A tyrosine on a loop, next to a helical surface that is partly hydrophobic and partly charged, is the landmark of this site on a DUF86 domain-containing protein from Pseudomonadota. The binder is an antibody Fv.

Target sequence: MERDPRSFLWDARTSADAILRYTAGKTEAAYLADDMLRAAVERHFEIIGEALNRLAKTAPDIAARIPELARAVAFRNLLIHGYATVDDPTVWRTTQEDVPGLRAIVAALLAELGDMPGPQTA

Starting Fv: VH: EVQLVQSGAEVKKPGESLKISCKGSGYNFAVFAIAWVRQMPGKGLEWMGMILPEFSLIRYSPSFQGQVTISADKSITTAYLQWSSLKASDTAMYYCAREDDEEGRTKWYWGQGTLVTVSS VL: DIVMTQTPLSSPVTLGQPASISCRSSQSLLNSRGNNKLSWLQQRPGQPPRLLIYKASNRASGVPDRFSGSGAGTDFTLKISRVEAEDVGVYYCMQTLQLPRTFGGGTKVEIK

Modelled complex:
């Protein structure tokens, strides 16, 4: 059964929001010192990459509108396959520099598809 | 469907250079690692190294470090394995393979192989 | 490097009889998420390898249920409950826990 592409956008946005919430008001030093925070952030990057990978398979025209998609999916694959030692400062920088833009694009697409005025019945 | 199509068989002399290719289709090429695997005649499988094209991240098995060059061209969804100077001991079948993701939703997919024969 | 030791080297079997292949790793293949990063591959004569089993016990899509994988940590087993003519070939275990990926030496299954 084909999944609604809005569900993948929703999953990506929800995890991006979690990352932003968990790191709000934190310094890099606080992040590096907190094992539980690092694990939670990494898990949400894995969820984002999985959701965007599934979006690309099921709705490639929508996925093409997310410039960061390939990097997000590849970042997940890097994190889970052990191709390189995860550099915690790099993960922190990604939360601060890349996640806000990705969240914004995903949210805009979701609003376009799911939040349009009036009923969207076939 | 995922497909990995390799370049054709090669017959070379020692000292010659060679670059063989592996073209991926049916998936997002840049986000999955492509591995190269050697099988010498009558022998088992040997993982040579990999590239994750999105980050140009290349890793070699210690046995093959400095012996070959792995590269990729994302614009034509193609990975490469390259020798600057072939030896007779490089005679083997060479496979490319797309490595799976951690969750097991994607599989290792294998190319058909490229036979390289190096003889004087 | 993780060393993968596979036995037997050759497994001649009568058609319809079971076959069992053992694979031992020099260190645990259990990752931090609780998965054993061990795969089984089949290579039929003249063909590239094909994935049979991943994460020690999960059959890949399209693999018959006569193939089963078991084991954990350092000791793993592939079983073919009833060998058919199409099962002739060489079987490899492969660890995917860390780089470099490493393979067992292979087990040739043949009909006698």
């Amino acid at each position: 059964m084909e999944r609604d592409p809005r569900s993948f956008l929703w999953d990506a946005r929800t995890s991006a929001d979690a990352i932003l919430r968990y790191t709000a008001g934190k310094t890099e030093a606080a992040y590096l010192a907190d094992d539980m925070l690092r694990a939670a952030v990494e898990r949400h990057f894995e969820i984002i990459g999985e959701a965007l990978n599934r979006l690309a398979k099921t709705a490639p025209d929508i996925a093409a509108r997310i410039p960061e998609l390939a990097r997000a999916v590849a970042f997940r694959n890097l994190l889970i396959h052990g191709y390189a030692t995860v550099d915690d400062p790099t993960v922190w920088r990604t939360t601060q520099e890349d996640v806000p833009g990705l969240r914004a694009i995903v949210a805009a697409l979701l609003a376009e598809l799911g939040d349009m005025p009036g009923p969207q019945t076939a | 469907e995922v497909q990995l199509v390799q370049s054709g068989a090669e017959v070379k002399k020692p000292g010659e250079s060679l670059k063989i290719s592996c073209k991926g289709s049916g998936y997002n090429f840049a986000v999955f690692a492509i591995a190269w695997v050697r099988q010498m005649p009558g022998k088992g499988l040997e993982w040579m190294g990999m590239i994750l094209p999105e980050f140009s991240l290349i890793r070699y098995s210690p046995s093959f470090q400095g012996q070959v060059t792995i590269s990729a061209d994302k614009s034509i969804t193609t990975a490469y394995l390259q020798w600057s100077s072939l030896k007779a001991s490089d005679t083997a079948m060479y496979y490319c393979a797309r490595e799976d993701d951690e969750e097991g939703r994607t599989k290792w997919y294998w190319g058909q192989g490229t036979l390289v024969t190096v003889s004087s | 490097d993780i060393v993968m030791t596979q036995t037997p080297l050759s497994s001649p079997v009568t058609l319809g009889q079971p076959a069992s292949i053992s694979c031992r790793s020099s260190q645990s293949l259990l990752n931090s998420r609780g998965n054993n990063k061990l795969s089984w591959l089949q290579q039929r004569p003249g063909q590239p390898p094909r994935l049979l089993i991943y994460k020690a016990s999960n059959r890949a899509s399209g693999v018959p249920d006569r193939f089963s994988g078991s084991g954990a940590g350092t000791d793993f087993t592939l079983k073919i409950s009833r060998v058919e003519a199409e099962d002739v070939g060489v079987y490899y275990c492969m660890q995917t826990l860390q780089l470099p990926r490493t393979f067992g030496g292979g087990t040739k299954v043949e009909i006698k």

Every structure and every verdict on binding here comes from computation, with nothing measured. HC and LC mark the binder's heavy and light chains, each numbered sequentially; residues without a prefix are the target's.

At the start, that tyrosine, Y83, is surrounded by HC A33, HC M50, HC L52, HC L57 and LC L99. The first candidate, HC L57W+E102Y, changes one of these, in CDR-H2, and a CDR-H3 glutamate lying against I80. It comes out far behind in the prediction. The Fv cannot be placed reliably, so crowding by the two larger rings is only a guess.

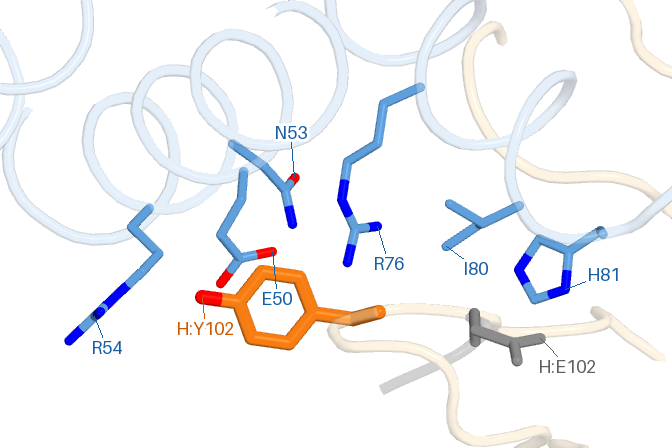
HC E102Y is laid onto the earlier pose near R76, I80 and H81, with the old side chain gray, the new one orange and target residues blue. Each close-up shows one of several predicted models, with close polar atoms joined by dashes; the text follows the consensus of the predictions, so the two can differ.

HC A33Y+D101Q replaces the CDR-H1 alanine against Y83 and a CDR-H3 aspartate that pairs with R76 while lying close to E50. By the model, binding becomes far less likely. There is no trustworthy structure to read, though tyrosine may not fit where alanine does.

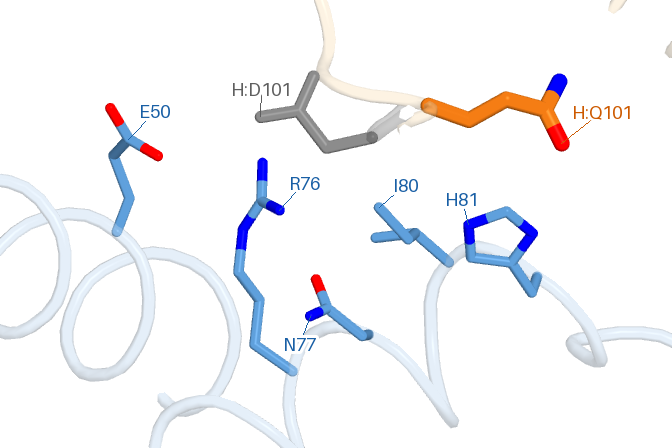
HC D101Q is shown with E50, R76 and I80.

In HC F32Y+E99S, the old CDR-H1 phenylalanine grazes N53 and N77, and the CDR-H3 glutamate hydrogen-bonds to Y83. The modelled interface improves, and this becomes the parent sequence. HC Y32 rests against N77, while HC S99 just reaches H81. HC L52 shifts from Y83 to L78, the HC D101 backbone bonds to R76, and HC E102 forms a salt bridge with K57, although HC R59 and HC D100 lose hydrogen bonds to the target loop. The Fv seems to settle toward the helices, but neither replacement can be credited alone.

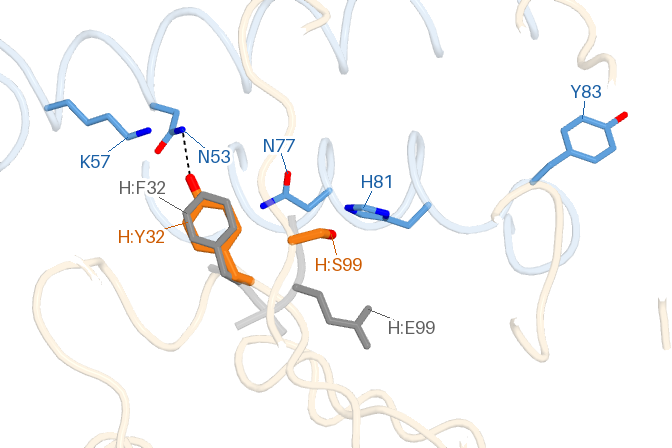
HC F32Y+E99S is shown with N53, N77, H81 and Y83.

HC L52Y+E103Q alters the leucine now on L78 and a CDR-H3 glutamate that bridges to R54 near E50. The pair is predicted to destabilize the complex severely. No dependable arrangement emerges; extra bulk and the lost charge are both plausible causes.

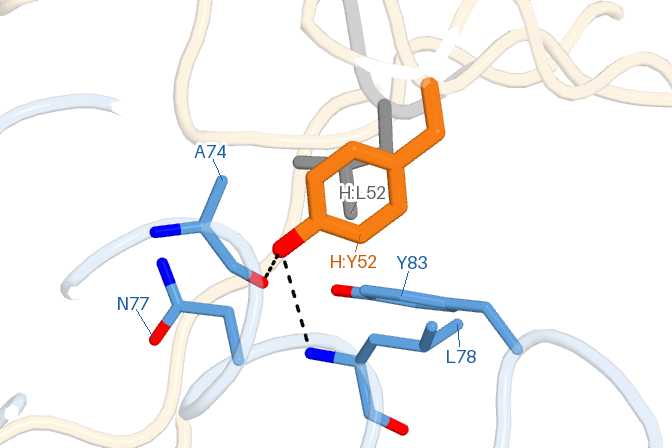
HC L52Y appears among A74, N77, L78 and Y83.

HC F55L+T106S changes a CDR-H2 ring lying across R71, A74 and F75, and a CDR-H3 threonine with no lasting target contact. This candidate comes out ahead in the prediction and is carried forward. HC L55 covers A74 and takes over L78 from HC L52, while HC L57 gains A84. Leucine may fit this hydrophobic patch better, though the serine could contribute indirectly.

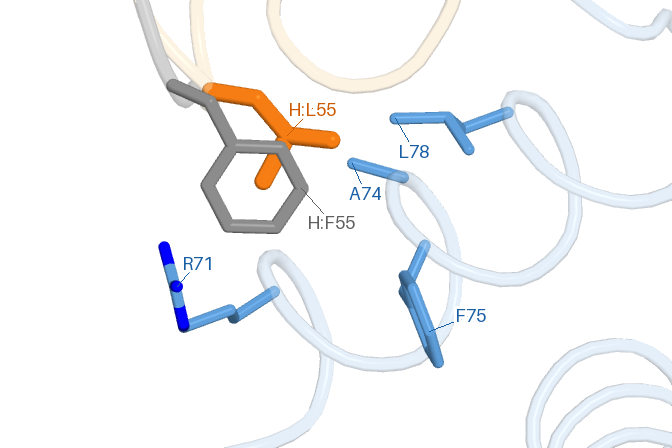
HC F55L is drawn with R71, A74, F75 and L78.

HC S106E revisits that serine, which also lacks a steady partner. The replacement is predicted to stabilize the complex and joins the parent sequence. Glutamate makes no persistent contact either, so the contacts leave the gain unexplained.

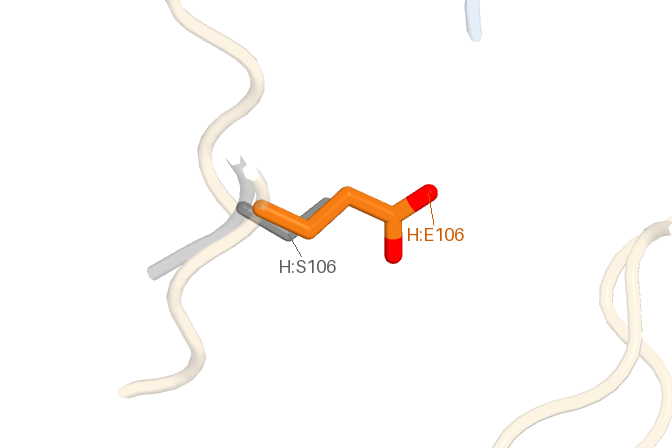
HC S106E is shown with no target residue close enough to draw.

HC L57F + LC R101S replaces the leucine on Y83 and A84 and a CDR-L3 arginine that hydrogen-bonds to the H81 backbone. The modelled interface deteriorates. The phenylalanine lies on L78 instead, and the serine holds nothing steadily. CDR-H2 gains helix contacts, but HC A33 leaves Y83, and hydrogen bonds from HC Y32 to N53 and HC E103 to E50 disappear. A looser hold on the target loop is a likely cost.

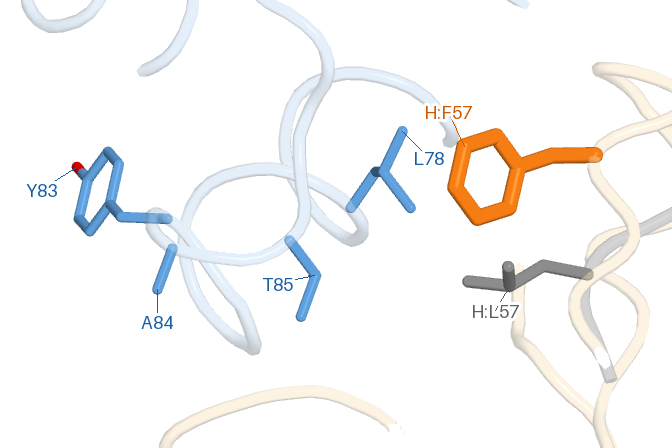
HC L57F is shown with L78, Y83 and A84.

HC E103S + LC R101K changes the same arginine, plus the glutamate that pairs with R54 and bonds to E50 through its backbone. The model makes this candidate less likely to bind. Lysine keeps the H81 bond, and serine adds a hydrogen bond to E50 but gives up R54. The missing salt bridge is the more obvious suspect.

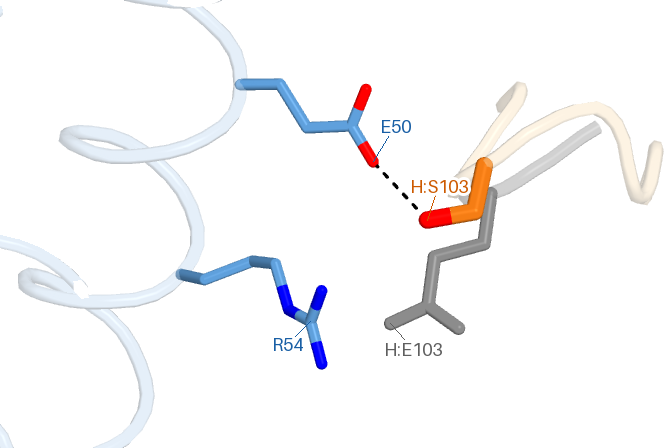
HC E103S appears beside E50 and R54.

HC E54W+E103R replaces that R54 partner and a CDR-H2 glutamate that lies over A70, R71 and A74, its backbone bonded to R71. The modelled interface deteriorates sharply. Tryptophan keeps those neighbours but loses the bond, while arginine brings positive charge close to R3 and R54. Repulsion probably contributes.

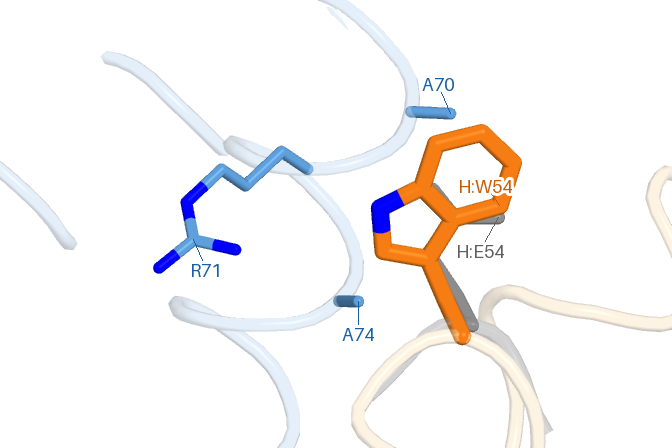
HC E54W is drawn with A70, R71 and A74.

HC E54K + LC L99A changes the glutamate beside R71 again, along with the CDR-L3 leucine on Y83. In the prediction, it falls far behind the parent sequence. Lysine also loses the R71 bond. Alanine still touches Y83 and adds a backbone bond with G82, but HC L57 leaves Y83 and A84 as other CDR-H2 contacts form. A positive charge near R71 and thinner cover for Y83 may both hurt.

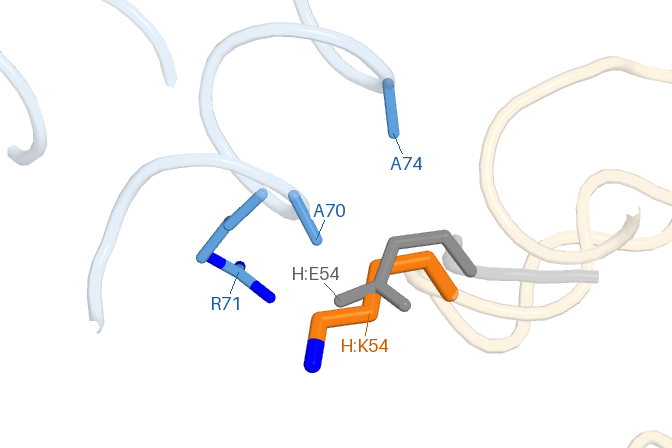
HC E54K is shown beside A70, R71 and A74.

HC L55I+E102D makes conservative changes to the leucine on A74 and L78 and the glutamate paired with K57. Together they are predicted to destabilize the complex. Isoleucine retains only L78, and aspartate loses K57 and sits near the like-charged E50. HC Y32 also slips off N77, although HC E103 gains a bridge to R3. Shape and reach seem to matter even when chemistry is preserved.

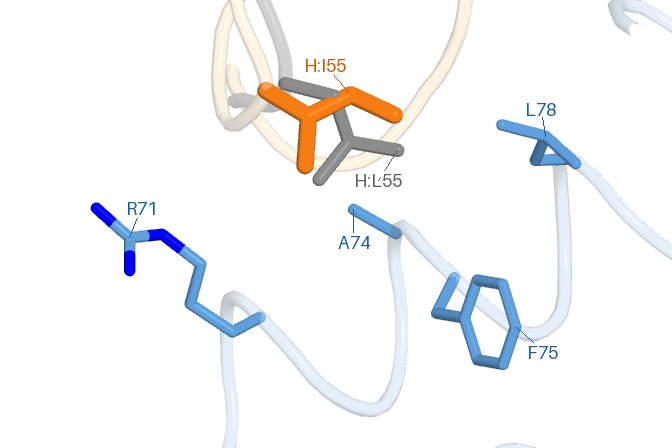
HC L55I appears with R71, A74, F75 and L78.

HC V31T+E102K involves the K57 partner and a CDR-H1 valine that nestles among A70, V73 and A74 and bonds to N77 through its backbone. Binding is much less likely, by the model. The complex is too uncertain to interpret, but a hydroxyl in a hydrophobic patch and a lysine facing K57 could each be costly.

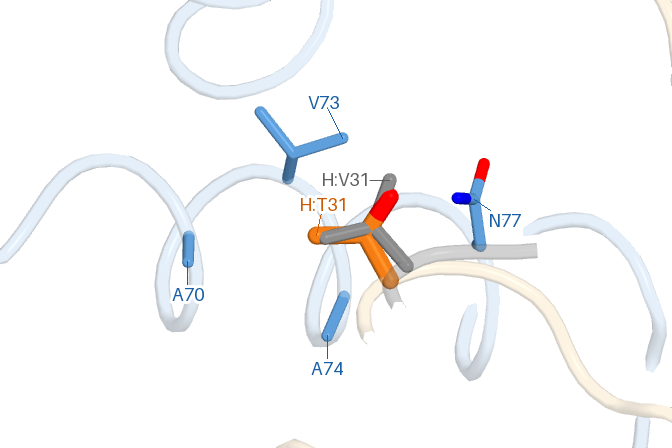
HC V31T is shown among A70, V73, A74 and N77.

HC L55V+R59Y changes the leucine on A74 and L78 and a CDR-H2 arginine that only brushes Y83 and A84. The prediction puts it far behind. Valine merely skims the helix, tyrosine finds no steady partner, and HC L57 loses Y83. Valine is probably too short, even with HC L52 picking up L78, though the tyrosine may share the blame.

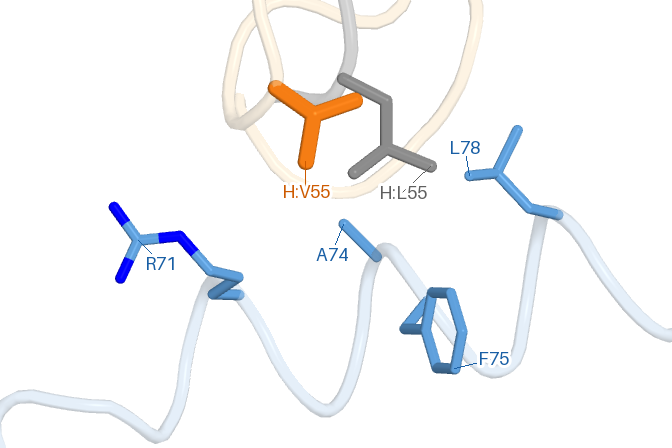
HC L55V is drawn with R71, A74, F75 and L78.

HC D101I replaces an aspartate that leans on I80 and bonds to R76 through its backbone. Here the modelled interface deteriorates. Isoleucine keeps both contacts and adds H81, yet HC L57 loses Y83 and A84, and HC E103 loses its bond to E50. The local gain appears to come at the expense of the wider fit.

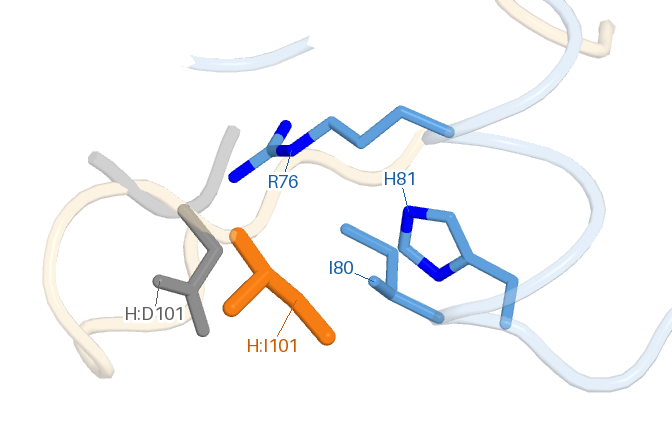
HC D101I appears with R76, I80 and H81.

HC E102Y, now on its own, replaces the glutamate that bridges to K57. It comes out behind in the prediction. The ring lies against R54 and K57, which apparently does not repay the lost charge pair.

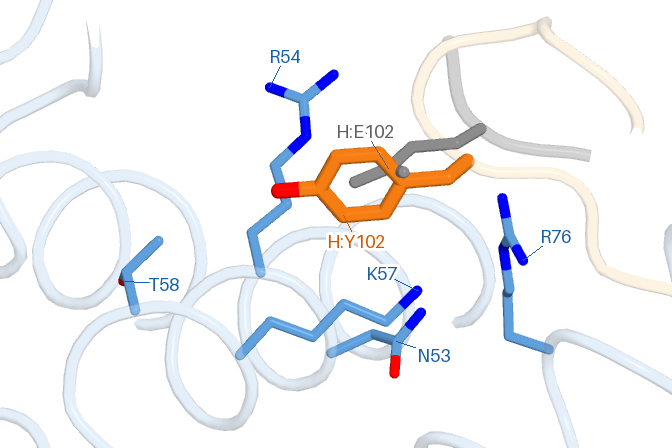
HC E102Y is shown near N53, R54 and K57.

The best design is therefore the parent sequence carrying HC F32Y+F55L+E99S+T106E. It is predicted to be far ahead of the start, with a confidently modelled interface.

Final Fv: VH: EVQLVQSGAEVKKPGESLKISCKGSGYNFAVYAIAWVRQMPGKGLEWMGMILPELSLIRYSPSFQGQVTISADKSITTAYLQWSSLKASDTAMYYCARSDDEEGREKWYWGQGTLVTVSS VL: DIVMTQTPLSSPVTLGQPASISCRSSQSLLNSRGNNKLSWLQQRPGQPPRLLIYKASNRASGVPDRFSGSGAGTDFTLKISRVEAEDVGVYYCMQTLQLPRTFGGGTKVEIK

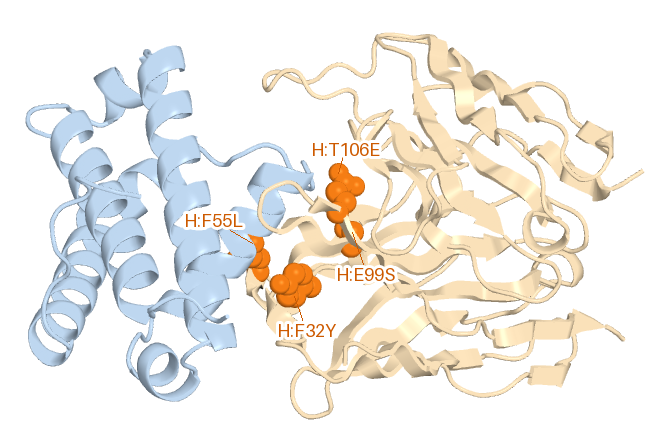
The whole final complex is shown with the target pale blue, the binder pale orange and side chains that differ from the start as orange spheres.

The predictions favor a binder that encloses Y83 with HC A33, HC M50, HC L57 and LC L99, while LC R101 holds the H81 backbone. On the hydrophobic stretch from A70 to L78, they favor modest aliphatic side chains: valine at HC 31 and leucines at HC 52 and HC 55. Alongside, HC Y32, introduced together with HC S99, engages N53 and N77.

Around the charged residues, the preference is for glutamates at HC 102 for K57, HC 103 for R54 and HC 54 beside R71, with aspartate kept at HC 101 and LC R33 paired with E46. Glutamate is also favored at HC 106, without a steady contact. Most replacements come in pairs, so individual blame is tentative, but the predictions argue against large rings around Y83, beta-branched residues at HC 55, and shortening, neutralizing or reversing the acids that face the target's basic residues.